Fitting a minibinder to an isocitrate lyase family protein

An exposed strand offers a binder backbone hydrogen bonds, but water competes for them, and the greasy and charged side chains nearby need partners of their own. That is the problem at this site on a bacterial protein of the isocitrate lyase/phosphoenolpyruvate mutase family. All structures and binding effects here are computed, with nothing measured experimentally.

The target sequence is: AAVEAAPALPFPFTLCARAENFLHGREDLDDTLRRLRAYADAGADVLYAPGLNRREQIVAVLEAVAPKPINVLVGSPRLELSLDELEALGVKRVSLGSNLARVAFGAFHQAAQALARRDLEATRAAMPFDRINDLFR

The starting binder, 77 residues long, is: SDPDRLQAFVEITATKPDGTEATFSEPLPLNGEISGETIVRHMLVSFRAGLVAAGKSPEEVERILADLERRLRELLQ

Predicted starting complex, target first:
Amino acid sequence: AAVEAAPALPFPFTLCARAENFLHGREDLDDTLRRLRAYADAGADVLYAPGLNRREQIVAVLEAVAPKPINVLVGSPRLELSLDELEALGVKRVSLGSNLARVAFGAFHQAAQALARRDLEATRAAMPFDRINDLFR
Amino acid sequence: SDPDRLQAFVEITATKPDGTEATFSEPLPLNGEISGETIVRHMLVSFRAGLVAAGKSPEEVERILADLERRLRELLQ
Repeated sequence: AAVEAAPALPFPFTLCARAENFLHGREDLDDTLRRLRAYADAGADVLYAPGLNRREQIVAVLEAVAPKPINVLVGSPRLELSLDELEALGVKRVSLGSNLARVAFGAFHQAAQALARRDLEATRAAMPFDRINDLFR
Repeated sequence: SDPDRLQAFVEITATKPDGTEATFSEPLPLNGEISGETIVRHMLVSFRAGLVAAGKSPEEVERILADLERRLRELLQ
């Protein structure tokens, strides 16, 4: 069978960063919806505005670009919805940005700070050796 | 994966020194076990974004990531 290549996203991730600034009020949301619709009409395959954290915002974007799918940036403590709720609304894509990397650095930082204070309790949080080996079986 | 079900990604945009952007993406399985292979791939995509943002040439990026991947796999054995 032929290898299927996923289509490239037709608009730059830079628009997604700027859309965060557009979500500070209703006028900002309206401008964001207008821009996303224009991109959808211009051929974008997936639409994205990373400042979405409330249900009504996500629903508004879904309606504005239908039937094209949207991406929601998750991992923010301000996001009001679970993954199950996002899926039920019809969101097709989520992204985490640097979230998992920052979780890992935070855990290292916390443990290293404890050791700098001469506290060995942090060493007890390490994943056991046999669990590490199991991940690579 | 089921294209009708929610799909998750780790997706990072790096801004290069010349102001242009590059986006790197790695799928993250939902409703399944996370393998060590998936962990390594996600660590590498994060490092790739950082190296590109630092202005490393494509050749340097691939060399550094290949060496890092080899070392991570050895450490996690």

The binder's first strand pairs with the target, using the backbone of Q7 and F9 to hydrogen bond with target K92, V94 and L96. The preceding loop lies near target E87, while both binder helices reach target F136. Each mutant is made from the current lead, the best design so far, and compared with it.

What do L6A and S35A do? Binder L6 is a loop residue nestled among target L83, E87 and V91 through V94, while S35 grazes target L135. Predicted binding is weaker, and no reliable bound arrangement emerges. Losing leucine's nonpolar bulk is a plausible cause, though the mutations are not separated.

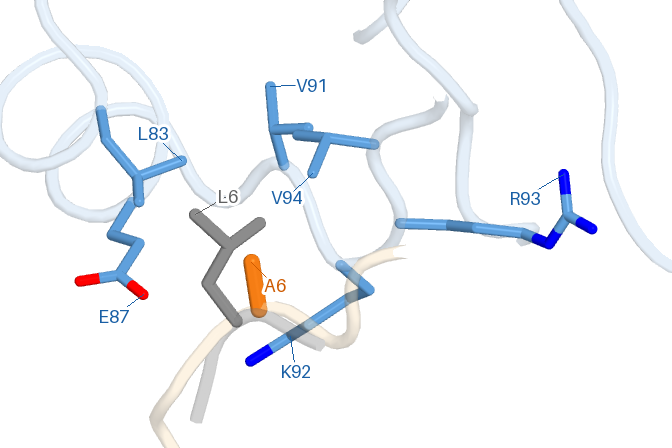
L6A beside target L83, E87 and V94, with the old side chain gray, the new one orange and target residues blue. Dashes in these pictures mark polar contacts in a single prediction; the discussion ignores those that don't recur across predictions.

How does G36N fare with D67E? In the binder's first helix, G36 makes a backbone hydrogen bond to target L135; D67, in the second, has no lasting contact. The pair is predicted to weaken binding, leaving the binder's placement uncertain. A side chain at position 36 may obstruct the close approach of the backbones.

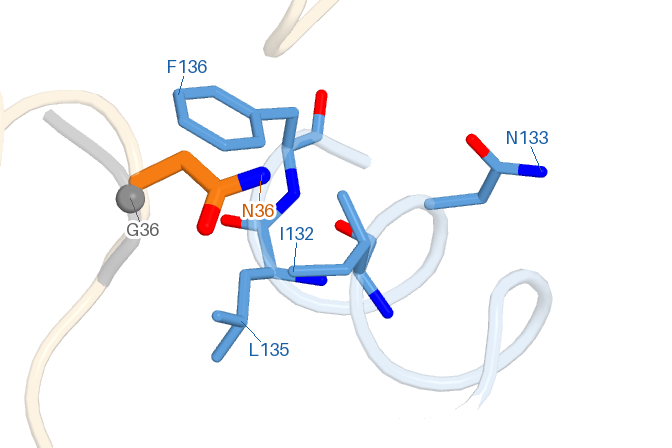
G36N, overlaid on the earlier pose, near target I132, N133, L135 and F136.

What about L28M, G36A and L76I? The binder's loop residue L28 brushes target L96 and L100, G36 bonds to target L135, and L76, in the second helix, rests against target I132 and F136. Predicted binding weakens, with no dependable model of the complex. Even a methyl group might crowd position 36, but the other mutations could contribute.

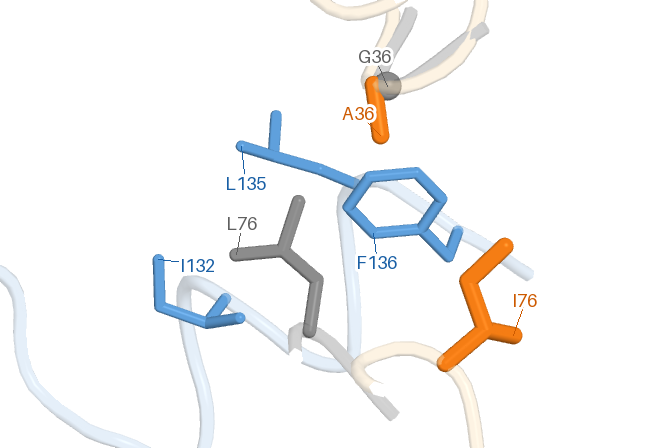
L76I and G36A, overlaid on the earlier pose, with target I132, L135 and F136.

What follows from A8L, E11H and L28S? On the binder's first strand, A8 lightly touches target V94 and E11 forms a salt bridge with target R93; L28 skims target L96 and L100. This mutant is predicted to bind more weakly and cannot be placed with confidence. Histidine lacks glutamate's negative charge, so a lost attraction to arginine is one candidate explanation.

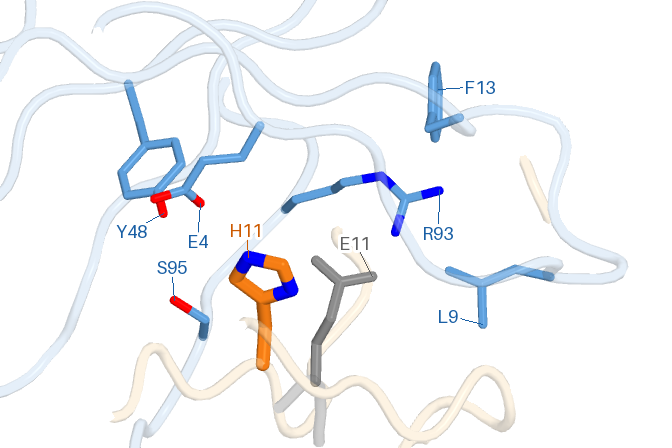
E11H among target residues including E4, Y48, R93 and S95.

And if L6A is paired with E11K? Binder L6 covers the patch around target L83 and V91, and E11 pairs with target R93. Predicted binding is weaker, and the binding geometry is unresolved. Alanine probably underfills the patch, while lysine would bring a positive charge toward a positive arginine.

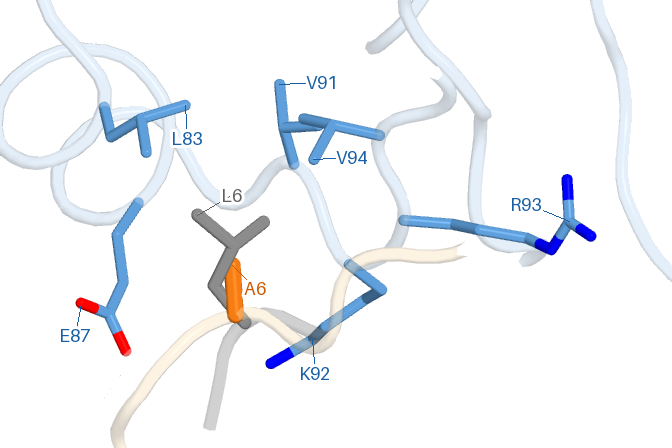
L6A, overlaid on the earlier pose, near target L83, E87, V91 and V94.

What happens with L6M and V40I? Binder L6 occupies that same patch, and V40, in the first helix, meets target F136. Together they are predicted to strengthen binding, and this mutant becomes the current lead. M6 keeps the backbone hydrogen bond to target E87 and reaches target L86, though contact with R93 drops away; I40 still meets F136. Flexible methionine may fit the patch better, or isoleucine's extra carbon may improve packing against the ring.

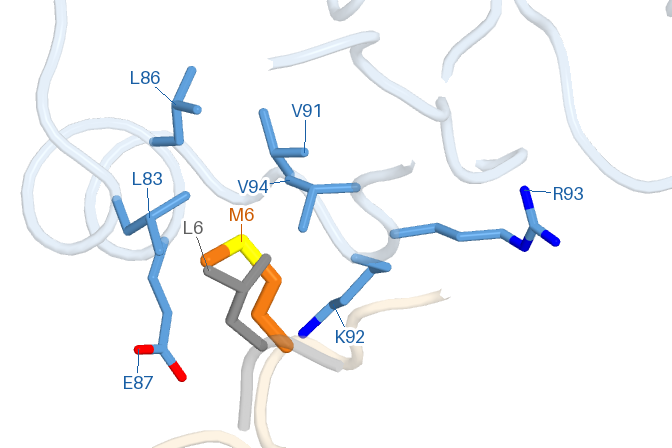
L6M with target residues including L83, L86, E87 and V91.

Do F9W and L76I make a difference? Binder F9 lies against target R93 within the strand pairing, and L76 contacts target I132 and F136. Predicted binding is about the same, so neither is kept. Both replacements preserve those contacts, while binder E11 gains a hydrogen bond to target Y48 and binder L28 settles against target L100. Added contacts evidently need not bring a net gain.

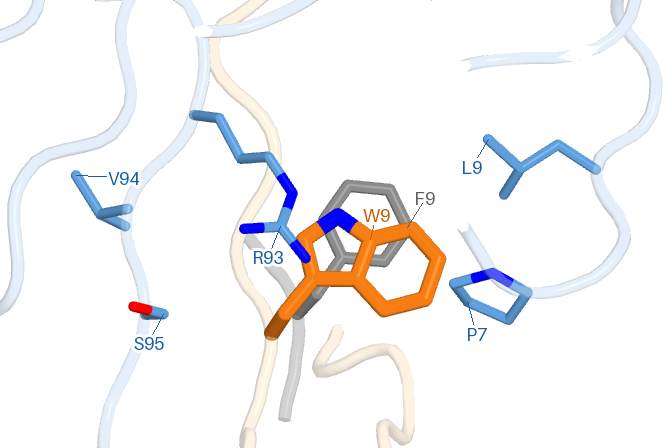
F9W beside target P7, L9, R93, V94 and S95.

How does the first helix respond to G36P and E37T? Binder G36 bonds to the backbone of target L135, and E37 just reaches target F136. The mutations are predicted to weaken binding, and no trustworthy pose results. Proline adds a rigid ring and has no backbone NH to donate, either of which could disturb this junction.

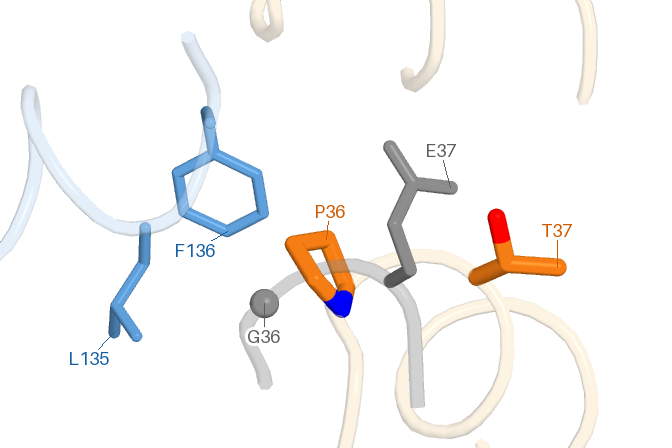
G36P and E37T next to target L135 and F136.

What comes of I39Y with R73E? Binder I39, in the first helix, grazes target L135, while R73, in the second, has no regular target partner. Predicted binding is weaker. The complex is too uncertain to read contacts from, though tyrosine may be too bulky or the charge reversal may unsettle the binder.

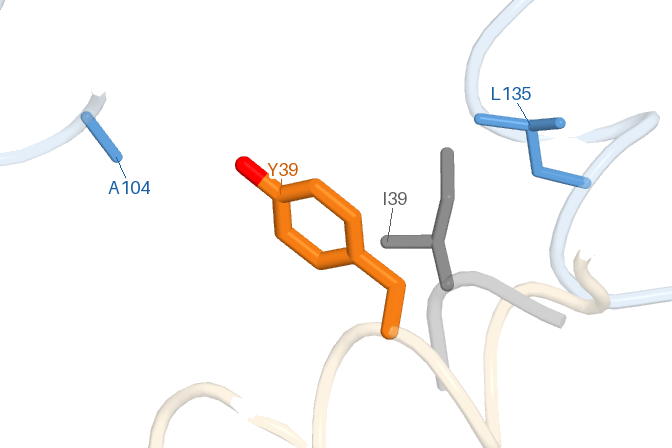
I39Y near target A104 and L135.

Where do R5H and L28R take the design? In the binder's loops, R5 forms a salt bridge with target E87, and L28 brushes target L96 and L100. Predicted binding falls, with no clear docking position. Mostly neutral histidine is probably a poorer partner for glutamate, and arginine would put a charge beside greasy leucines.

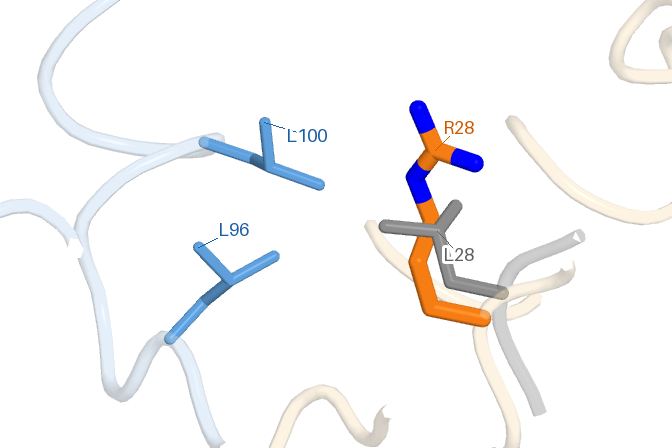
L28R beside target L96 and L100.

What is the effect of E37D and S46Y? Both are in the binder's first helix, where E37 skims target F136 and S46 makes no persistent contact. Predicted binding is stronger, and both enter the current lead. Y46 hydrogen bonds to the backbone of target G97 and lies against target S98 and A101, while binder I12 gains contact with G97. D37 remains marginal, so the likelier contributor is tyrosine, whose ring can carry a hydroxyl across a gap that serine cannot span.

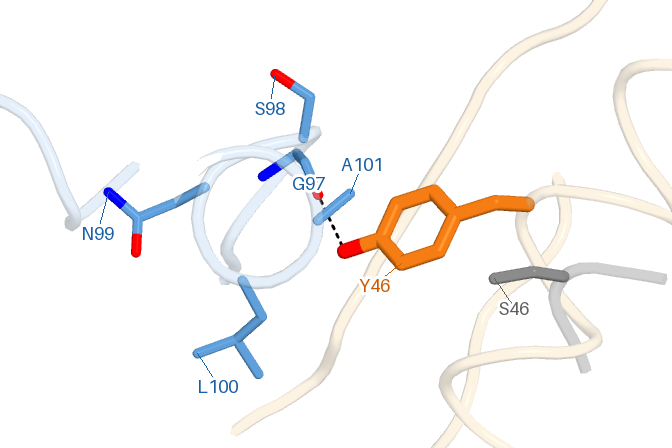
S46Y with target residues G97 through A101.

How do R5I, E11A and S35M play out? Binder R5 pairs with target E87, and S35 grazes target L135. Binder E11 now bonds to target Y48, R93 and the L96 backbone, although it sits near the like charge of target E4. The combination is predicted to weaken binding. M35 gains packing against L135, but I5 only brushes target K92, A11 keeps just its backbone bond, and binder M6 loses its hydrogen bond to E87. The lost salt bridges and hydrogen bonds probably outweigh the new packing.

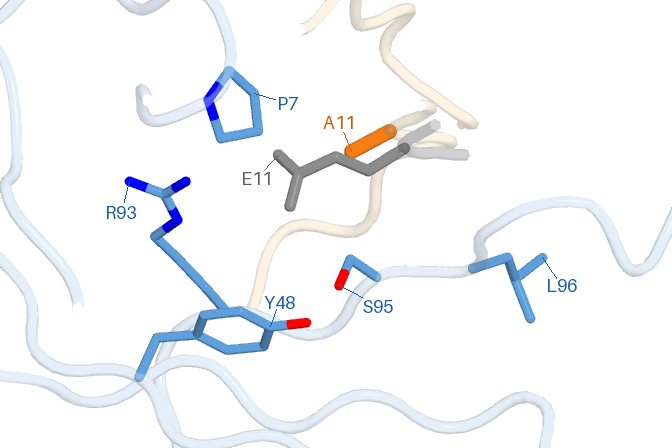
E11A near target P7, Y48, R93, S95 and L96.

What about M6V with F9L? Binder M6 reaches target L83, L86, V91 and V94, among others, and F9 leans on target R93. Predicted binding is weaker. L9 preserves the strand pairing and adds contact with target S95, but V6 touches only target E87, K92 and R93. Valine seems too short to reach the nonpolar residues.

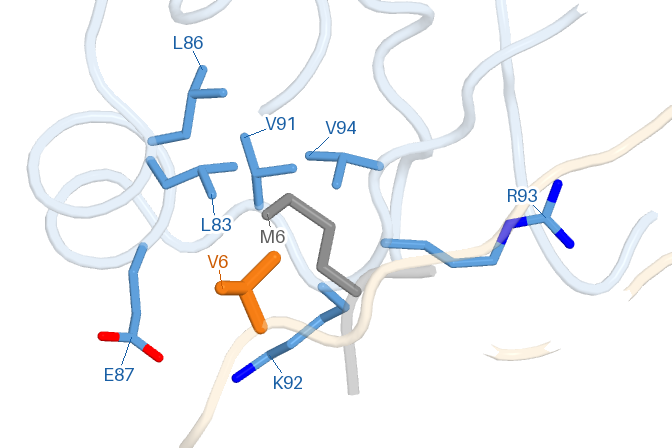
M6V among target residues including L83, L86, V91 and V94.

What do the aromatic mutations A8F and L76Y bring? Binder A8 lightly touches target V94, and L76 rests on target F136. Predicted binding is far weaker. Yet F8 meets target L83 and V94, Y76 meets target I132 and F136, and binder F9 and I12 gain contacts too. The contacts do not explain the loss; strain from fitting larger rings is one possibility.

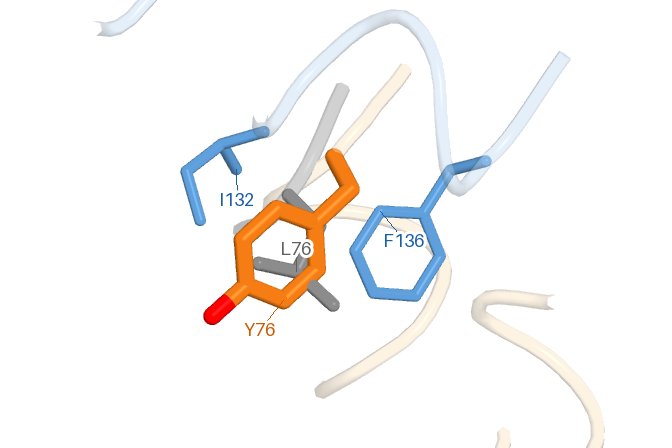
L76Y with target I132 and F136, the old binder overlaid on the new pose.

Does anything change with K16A and H42V? Neither K16, in the binder's first strand, nor H42, in its first helix, consistently touches the target. The pair is predicted to strengthen binding and is carried forward. A16 still makes no steady contact, and V42 only grazes target L100. A nonpolar neighbor may suit that leucine, but so faint a contact is a thin explanation.

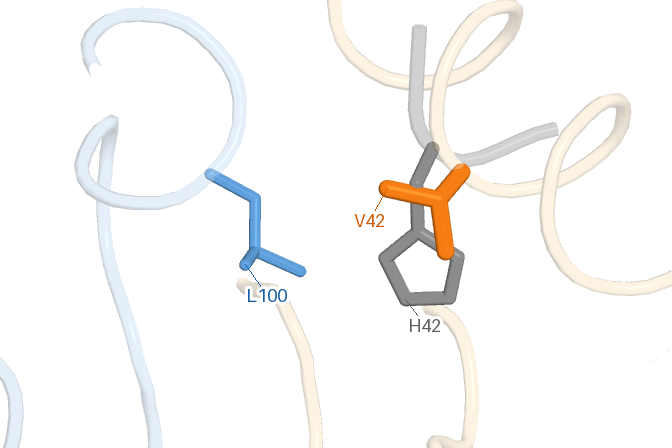
H42V beside target L100.

How does a mutant with I12Q, E21T and L76S behave? Binder I12, on the first strand, lies against target G97 and S98; E21, on the second, now has no stable partner; L76 meets target F136. Predicted binding weakens. Q12 hydrogen bonds to the S98 backbone, T21 stays unengaged, and S76 still touches F136. Polar side chains are costly to remove from water, and the new bond may not repay the lost nonpolar packing.

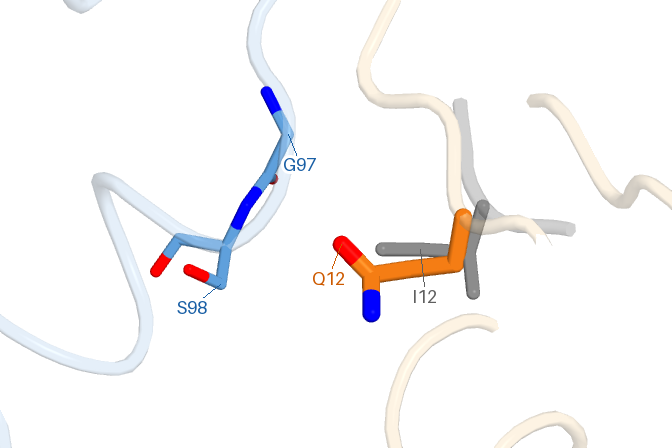
I12Q next to target G97 and S98.

What results from A22S, N31D and E33K? A22 is on the binder's second strand, the others are in a loop, and none holds a target contact. Predicted binding is essentially unchanged, and the current lead stays. Binder L76 picks up target I132, but the new residues remain off the interface, which may be why they matter little.

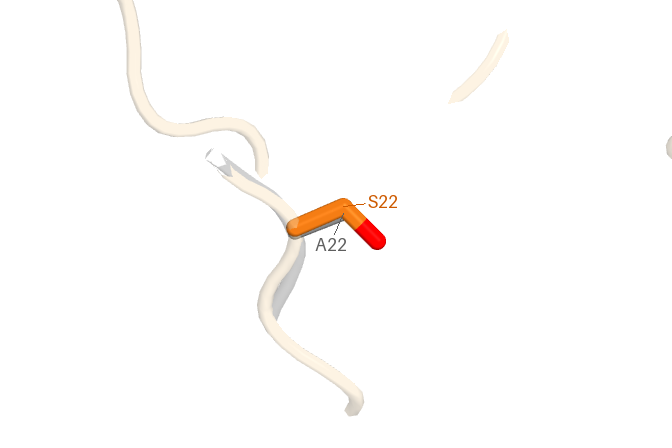
A22S, with no target residue close enough to be drawn.

And E33K alongside F24I and V61I? These binder positions lie in a loop, the second strand and the second helix, respectively, all without sustained target contact. Predicted binding is stronger, making this mutant the current lead. The replacements form no steady contacts either, so the interface offers no explanation. An effect on the binder's own fold is conceivable.

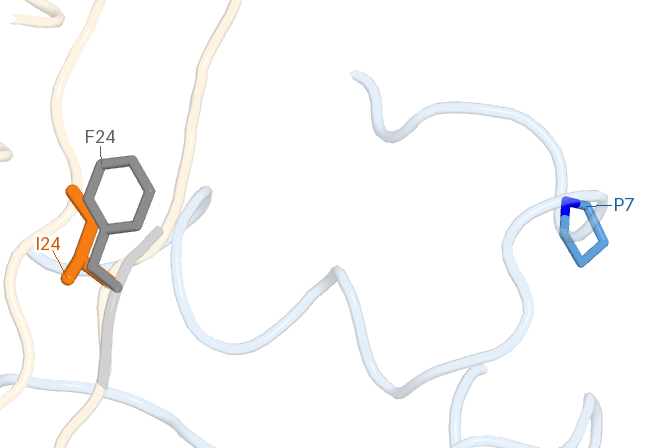
F24I with target P7.

What happens with I12T and G36E? Binder I12 rests against target G97, and G36 bonds to the backbone of target L135. These mutations are predicted to weaken binding greatly. The binder shifts: T12 loses contact, and E36 lies against target F136 without the L135 bond. Binder E11 loses its backbone bond to target L96, and binder I40 and Q77 come away from F136. Making room for glutamate may displace the binder, though I12T could share the blame.

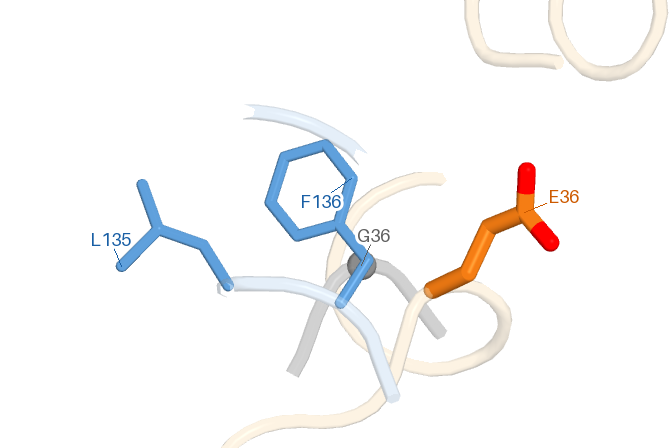
G36E beside target L135 and F136.

The best design overall carries L6M, K16A, F24I, E33K, E37D, V40I, H42V, S46Y and V61I. Its predicted binding is far stronger than that of the starting design, and its interface is modelled with confidence.

Its sequence is: SDPDRMQAFVEITATAPDGTEATISEPLPLNGKISGDTIIRVMLVYFRAGLVAAGKSPEEIERILADLERRLRELLQ

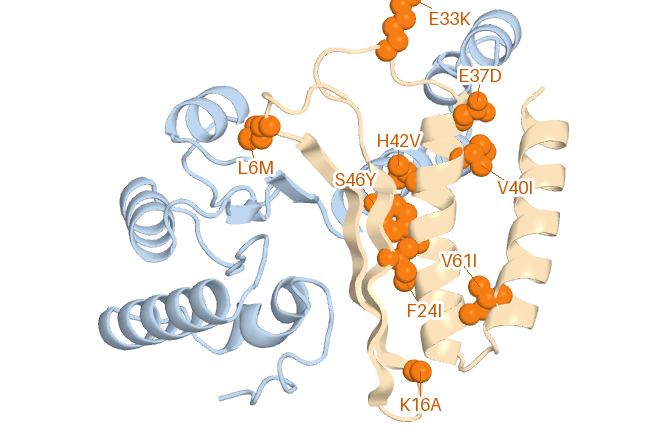
The whole final complex, with the target pale blue, the binder pale orange and side chains that differ from the start as orange spheres.

For this target, the predictions favor a binder strand whose backbone at positions 7, 9 and 11 pairs with target K92, V94 and L96. Around it they favor complementary charges, with binder R5 facing target E87 and binder E11 facing target R93. Position 6 suits a long nonpolar side chain, such as methionine, that reaches target L83, L86 and V91. Binder I12 and Y46 cover the region around target G97, while binder I40 and L76 give target F136 aliphatic partners, with binder Q77 alongside. Glycine appears best at position 36, where the backbone meets target L135.

The predictions argue against shortening position 6, removing the salt bridges, adding a side chain at 36, making 12 or 28 polar, or putting aromatic rings at 8 and 76 together. Every mutant combines mutations, so these preferences remain inferences, best supported at positions such as 6, 11 and 36, where several substitutions tell a consistent story.